Student: The target is a DUF3718 domain-containing protein from Methylovulum: MNTAKTLLSLFALSIATGSSHAAPPALTTASFIKHELSFEQCQQSTKEIMGKMNLEIEDHGNGTIGGFGEQSVAVVNCHRLDDATYVQIAVSSQKQEAAETIMHYLTSYLRSHAGNQGTNPPGSAIKPGYPQ

The starting minibinder is: DDFDNLSFEEIKKKLEAMAEAVKNEDEDEIEEVRHLLQQAIKKLMKNHPFSPREKFELLILVVEV

Backbone model:
């Protein structure tokens, strides 16, 4: 019998009662393991792509990096494994499209770099998701 | 059980406690609770006007489970 599942289910039901006078804020997540991306490269690449998206960067120094926009908040966690980096990303925004765009840029930049492919970010046209 | 009057810190502590409660379970159980935690946080963000800083702290919970 899983007490934690029961508590989380009841908790979720309790907070759902006031739903949907406004469009719900978006939350999207992704995770992956990248063998040819070091912990240091993960942190540097995350700050690079957040900067290209004009997010205000907050580097905690321990692998967690926050990016703040006017409508959006993104968090990337770079976690050191023995021979790889475990990357976890969450994005929340007032608009679903903004959350998906930020997630797309974060995952595309981080998944496609390291190792033999080398050096250039995908998306040569840097389109900010939204102006500041 | 009375979530209506909880502060952000109290909500965060309850979510952290629920995540901690399953850390010794099977990977299947942990994955299910991770999904439920994400759904609960999404609903909280829909129903509460959290500041960007508070949203950041909740997102950290999402990425660490």
């Amino acid at each position: 019998m899983n007490t934690a599942k029961t508590l989380l289910s009841l908790f979720a039901l309790s907070i759902a009662t006031g739903s949907s006078h406004a469009a719900p804020p978006a939350l999207t997540t992704a995770s992956f393991i990248k063998h040819e991306l070091s912990f240091e490269q993960c942190q540097q690449s995350t700050k690079e792509i957040m900067g290209k998206m004009n997010l205000e960067i907050e580097d905690h120094g321990n692998g967690t990096i926050g990016g703040f926009g006017e409508q959006s908040v993104a968090v990337v966690n770079c976690h050191r494994l023995d021979d790889a980096t475990y990357v976890q990303i969450a994005v929340s925004s007032q608009k679903q499209e903004a959350a998906e765009t930020i997630m797309h840029y974060l995952t595309s930049y981080l998944r496609s770099h390291a190792g033999n492919q080398g050096t250039n970010p995908p998306g040569s046209a840097i389109k900010p998701g939204y102006p500041q | 059980d009375d979530f209506d009057n909880l502060s952000f810190e109290e909500i965060k502590k309850k979510l952290e406690a629920m995540a901690e409660a399953v850390k010794n379970e099977d990977e299947d159980e942990i994955e299910e609770v991770r999904h439920l935690l994400q759904q609960a946080i999404k609903k909280l963000m829909k129903n509460h006007p959290f500041s960007p800083r508070e949203k950041f702290e909740l997102l950290i919970l999402v990425v660490e489970v």

Tutor: Every structure and every verdict on binding here comes from prediction, not measurement.

Student: For the first round, should the binder mutations L44K+F56R be avoided?

Tutor: Yes, predicted binding drops sharply. L44, in helix 2, rests against target F11 and I15, while F56, in helix 3, nestles among target H60, G66, F68, V73 and V75. The variant cannot be placed reliably. Charges probably suit these largely nonpolar surfaces poorly, though neither mutation can be blamed alone. The starting design remains the incumbent.

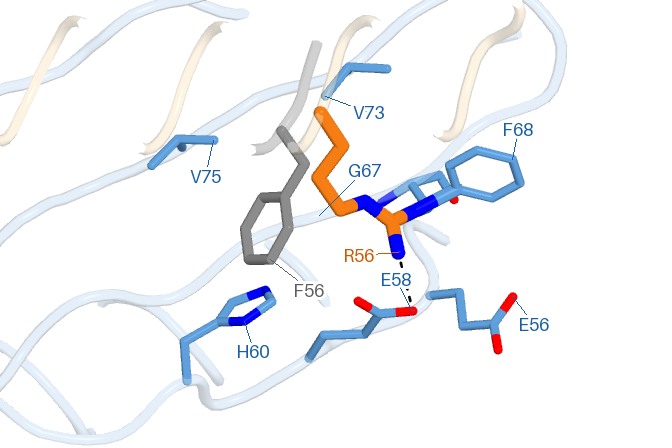
F56R near target H60, F68, V73 and V75, with the old side chain gray, the new one orange and target residues blue. Here and below, any dashes link polar atoms that lie close in one sampled model; the text follows the consensus of the predictions, so the two can differ.

Student: Does M45F+P52L give better affinity than the incumbent has?

Tutor: Yes, better predicted affinity, and both are kept. In helix 2, F45 touches target S92 as methionine did. In helix 3, L52 trades proline's contact with target F68 for Q71, S72 and V73. Binder V63 gains target V75, while binder L59 loses target V73, V91 and S92. Leucine's longer reach may help, but the credit belongs to the pair.

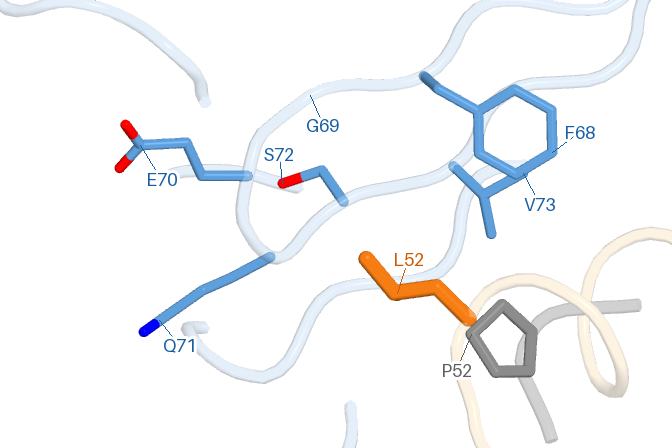
P52L beside target F68, Q71, S72 and V73.

Student: True or false: F56V+I60M would outperform the incumbent.

Tutor: False, it is expected to fall far behind, and no dependable pose emerges. Binder I60 only grazes target H60 and V75, so the likelier culprit is losing the broad aromatic contact of F56. Valine is nonpolar but may be too small to replace it.

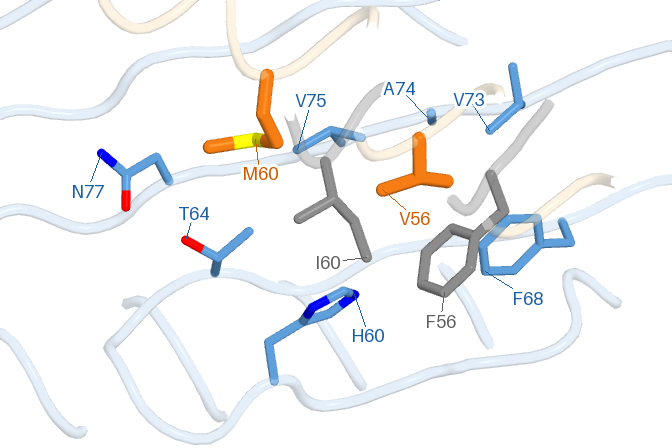
F56V+I60M near target H60, F68, V73 and V75.

Student: Should V63R be avoided?

Tutor: Yes, modelled binding drops. Late in helix 3, V63 fits against target strand residues V75, N77, Q88, I89 and A90, of which arginine retains only N77. Binder K55 gains a hydrogen bond to target S92, but binder E64 loses one to target T64. The site seems to prefer something compact and nonpolar.

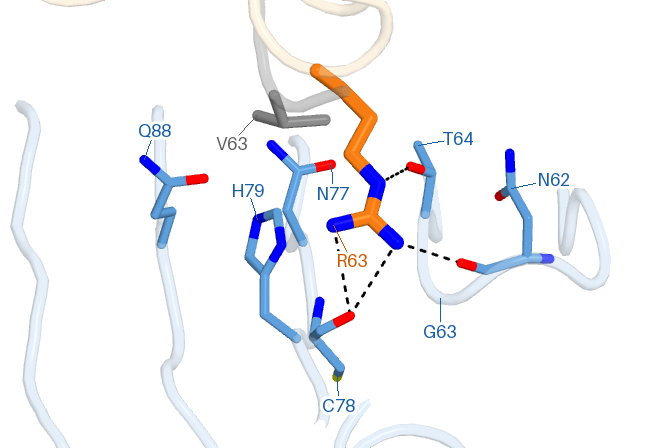
V63R near target T64, N77 and Q88.

Student: Does I41F+R53Y improve on the incumbent's affinity?

Tutor: No, computed affinity is far poorer, with no trustworthy pose. In helix 3, R53 forms a salt bridge with target E58 and leans on target F68, and tyrosine lacks the charge for that bridge. I41, in helix 2, only brushes target L27, where a ring might crowd. Either mutation could contribute.

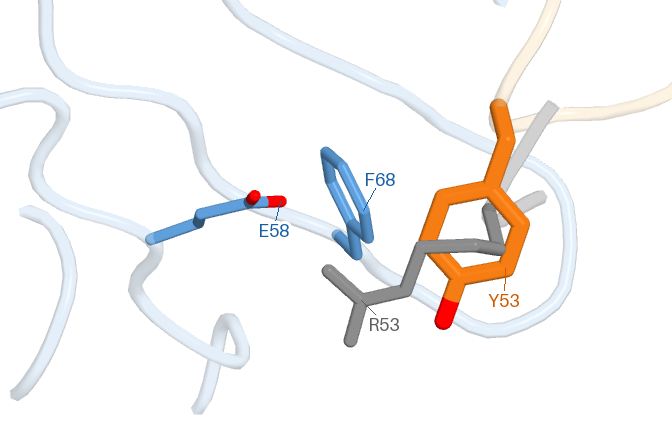
R53Y beside target E58 and F68.

Student: True or false: P49D would bind better than the incumbent.

Tutor: True, it is predicted to, and it is carried forward. Neither residue at this binder loop position holds a lasting contact with the target, so the contacts don't explain the gain.

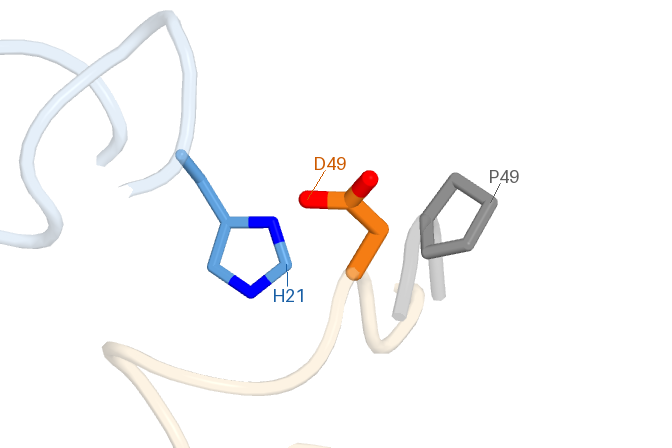
P49D with target H21.

Student: Should K14F+K43V+L59I be avoided?

Tutor: Not necessarily; it is predicted to be neutral, so the incumbent stays. Position 14, in helix 1, keeps touching target F11, and position 43, in helix 2, shifts from target A16 to I15. I59 keeps target V75 and exchanges A90 for L27. New contacts elsewhere, including a salt bridge from binder E29 to target K5, may offset binder V63 losing target V75 and I89.

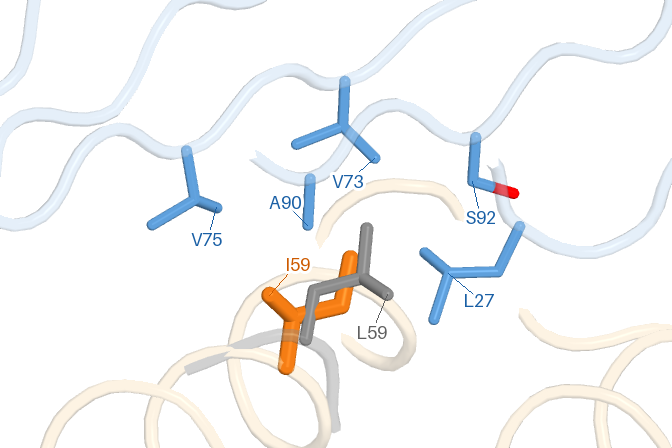
L59I near target L27, V75 and A90.

Student: Does K55Q+L59M give better affinity than the incumbent has?

Tutor: Yes, modelled affinity improves, and both helix 3 mutations are kept. K55 hardly reaches the target, whereas Q55 meets target P25 and hydrogen-bonds to S92, which binder F45 stops touching. M59 keeps target V75 and A90 and adds L27, V73, V91 and S92. Flexible methionine may follow the strands better than branched leucine or isoleucine, though its effect isn't separated from glutamine's.

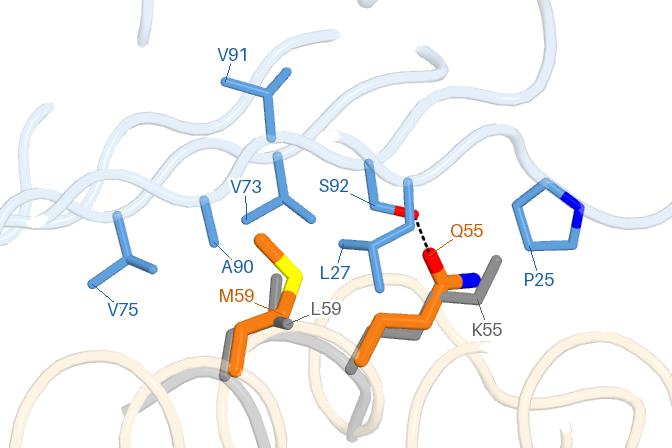
K55Q+L59M among target P25, L27, V73, V75, A90 and S92.

Student: True or false: D4G would outperform the incumbent.

Tutor: False, the two tie in the predictions, so D4 stays. Neither residue in this binder loop engages the target steadily. Binder V33 loses contact with target L8 at no evident cost.

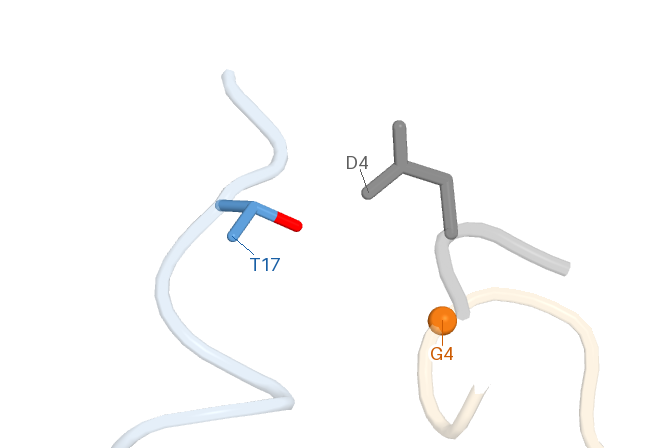
D4G with target T17.

Student: Should E31A+E32L+V65L be avoided?

Tutor: No, it boosts predicted binding and becomes the incumbent. In helix 2, position 31 has no stable contact either way, and L32 gives up glutamate's salt bridge to target K5. Terminal position 65 still only skims target Q88. Binder K14 also loses target F11, and binder R34 loses target Y86. These losses leave the improvement unexplained.

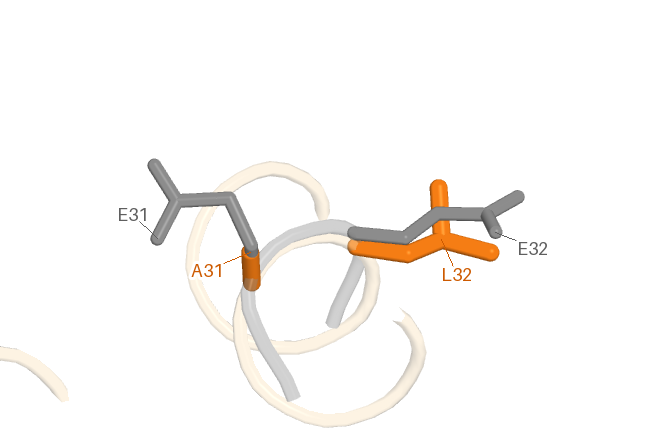
E31A+E32L, with the old binder laid onto the new pose and no target residue close enough to draw.

Student: Does S7N+K43D improve affinity over the incumbent?

Tutor: No, computed affinity is about equal, and neither is kept. Binder position 7, in a loop, and position 43 lack persistent target contacts before and after, which may be why even a charge reversal is tolerated.

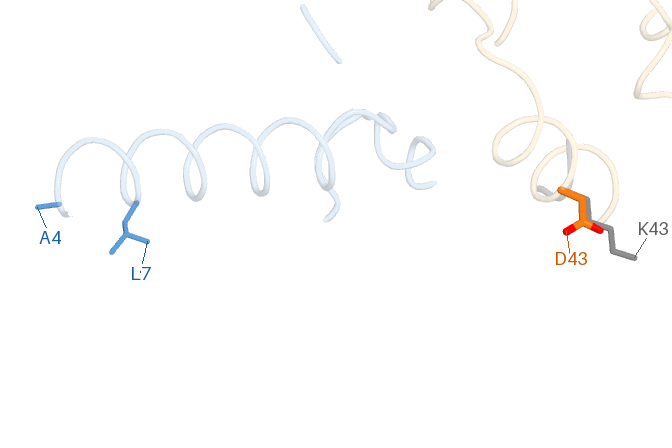
K43D with target A4 and L7.

Student: True or false: M18I+I60K would beat the incumbent.

Tutor: False, a tie is predicted, and the incumbent stands. In helix 1, I18 meets target L7 and L8, where methionine had no regular partner. K60 settles against target H60 and T64, which isoleucine only grazed. Helix 1 also picks up target A4 and F11, so more contacts need not mean a better design.

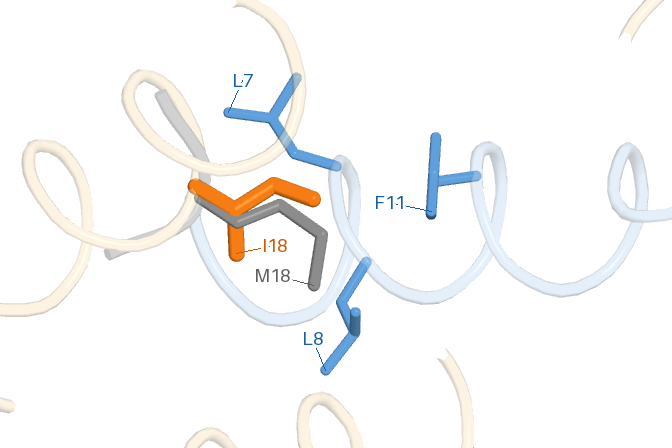
M18I near target L7, L8 and F11, with the old binder laid onto the new pose.

Student: Should I30K+I41L be avoided?

Tutor: Not necessarily; modelled binding is about level, though the pair isn't adopted. In helix 2, position 30 stays unengaged, while L41 sits more fully against target L27 than isoleucine did. Binder R34 and Q38 gain hydrogen bonds to target Y86 and T29 respectively, without apparent benefit.

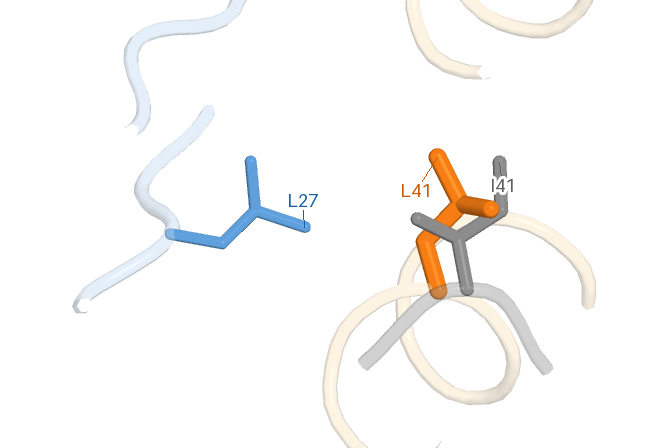
I41L beside target L27.

Student: Does D2Q+K23R give better affinity than the incumbent has?

Tutor: No, expected affinity is about equal, so nothing changes. Binder positions 2, in a loop, and 23, in helix 1, have no consistent target partner in either form.

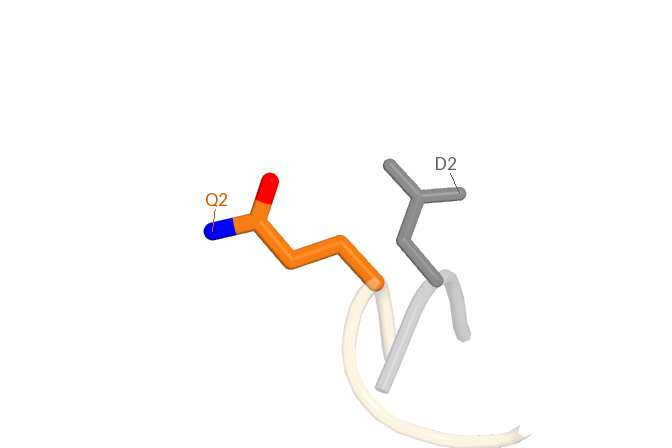
D2Q, with no target residue close enough to draw.

Student: True or false: I30K alone would outperform the incumbent.

Tutor: False, this round is a predicted tie, and I30 stays. Neither side chain holds on to the target, just as when this mutation accompanies I41L.

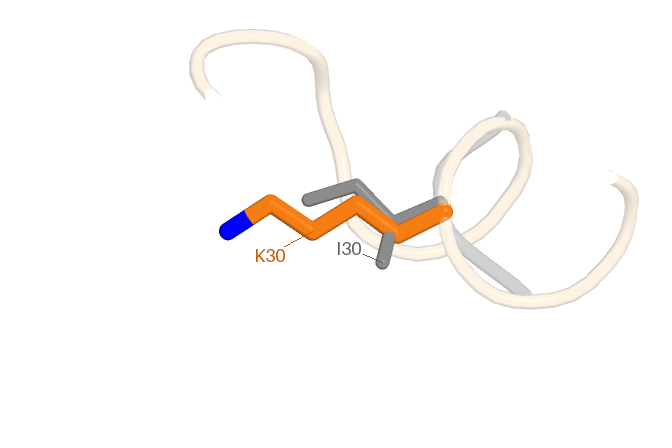
I30K, with the old binder laid onto the new pose and no target residue within drawing range.

Student: Should K43Y+F45G be avoided?

Tutor: Yes, computed binding falls. In the incumbent, F45 covers target P25 and L27, and glycine loses both. Y43 merely brushes target I15, where lysine had no firm contact. Binder R34 loses target Q88, and new helix 2 contacts with target L8, A22 and L27 don't compensate. Since position 43 tolerates other mutations, the missing ring or glycine's tendency to loosen helices is the likelier cause.

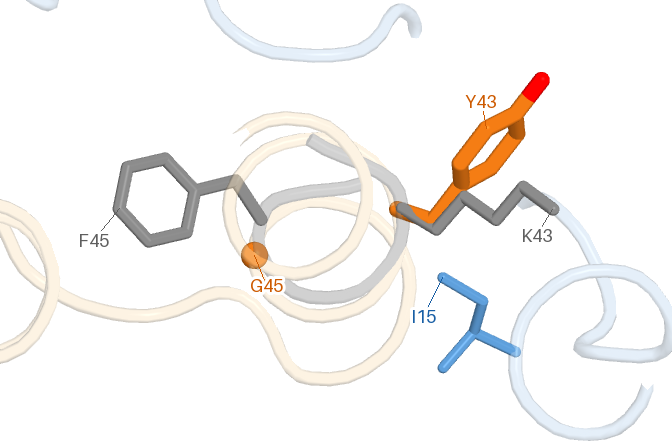
K43Y+F45G with target I15, the old binder laid onto the new pose.

Student: Does R53L improve on the incumbent's affinity?

Tutor: No, predicted affinity is poorer. Leucine loses the salt bridge to target E58 and scarcely reaches target F68, although binder L52 now touches that ring. This lone mutation suggests that arginine's charge and length matter, consistent with the round containing R53Y.

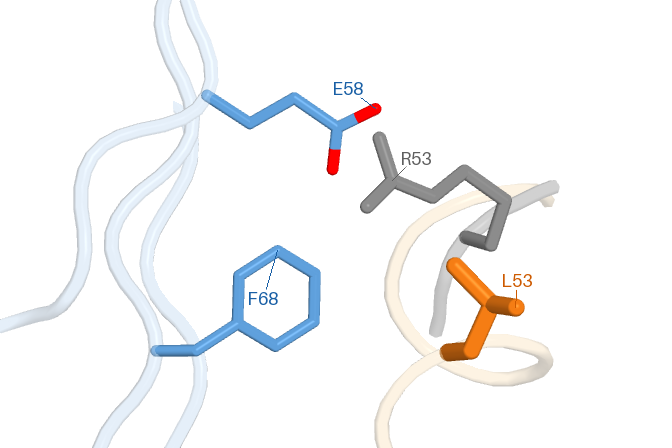
R53L beside target E58 and F68.

Student: True or false: K43S+N47E would bind better than the incumbent.

Tutor: False, they are expected to tie, and the incumbent remains. Neither helix 2 position keeps a steady hold on the target, before or after.

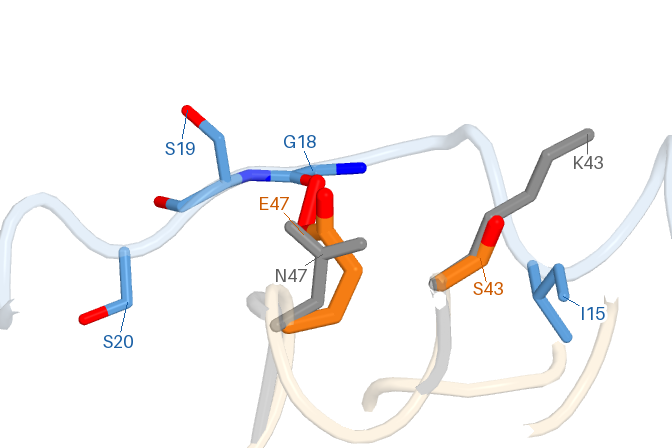
K43S+N47E near target I15, G18, S19 and S20, with the old binder laid onto the new pose.

Student: Which design is best overall?

Tutor: The one carrying E31A+E32L+M45F+P49D+P52L+K55Q+L59M+V65L, which has a confidently modelled interface and is predicted to bind far better than the start: DDFDNLSFEEIKKKLEAMAEAVKNEDEDEIALVRHLLQQAIKKLFKNHDFSLREQFELMILVVEL

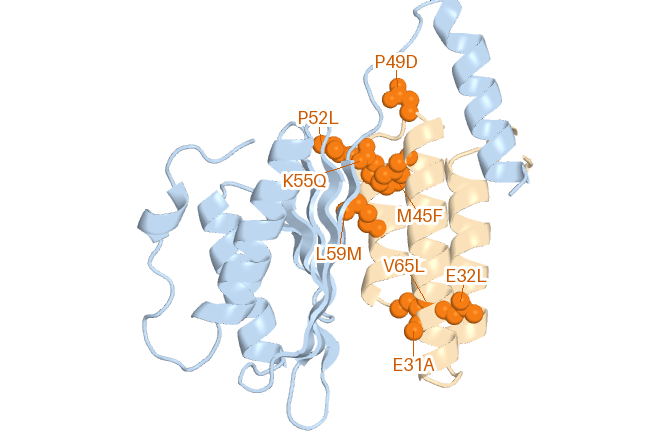
The final complex, with the target pale blue, the binder pale orange and side chains that differ from the start as orange spheres.

Student: So what does this target want from a binder?

Tutor: The predictions favor a largely nonpolar face of helix 3 laid across the target's strands. That means an aromatic F56 among target H60, F68, V73 and V75, a flexible M59 spanning target L27, V73, V75 and A90 to S92, and a compact V63 against target N77, Q88 and I89. Binder L52 extends the patch to target Q71 and S72, while F45, from helix 2, covers target P25 and L27.

Around that core, they favor matched polar partners: positive R53 with target E58, and hydrogen bonds from binder Q55, E64 and R34 to target S92, T64 and Q88 respectively. They also favor aspartate at binder position 49, for unclear reasons.

They argue against arginine at binder position 63 and against removing the charge at 53. On the less direct evidence of paired mutations, they also disfavor shrinking or charging F56 and reducing F45 to glycine. Variants adding contacts with the target's N-terminal stretch show no predicted gain.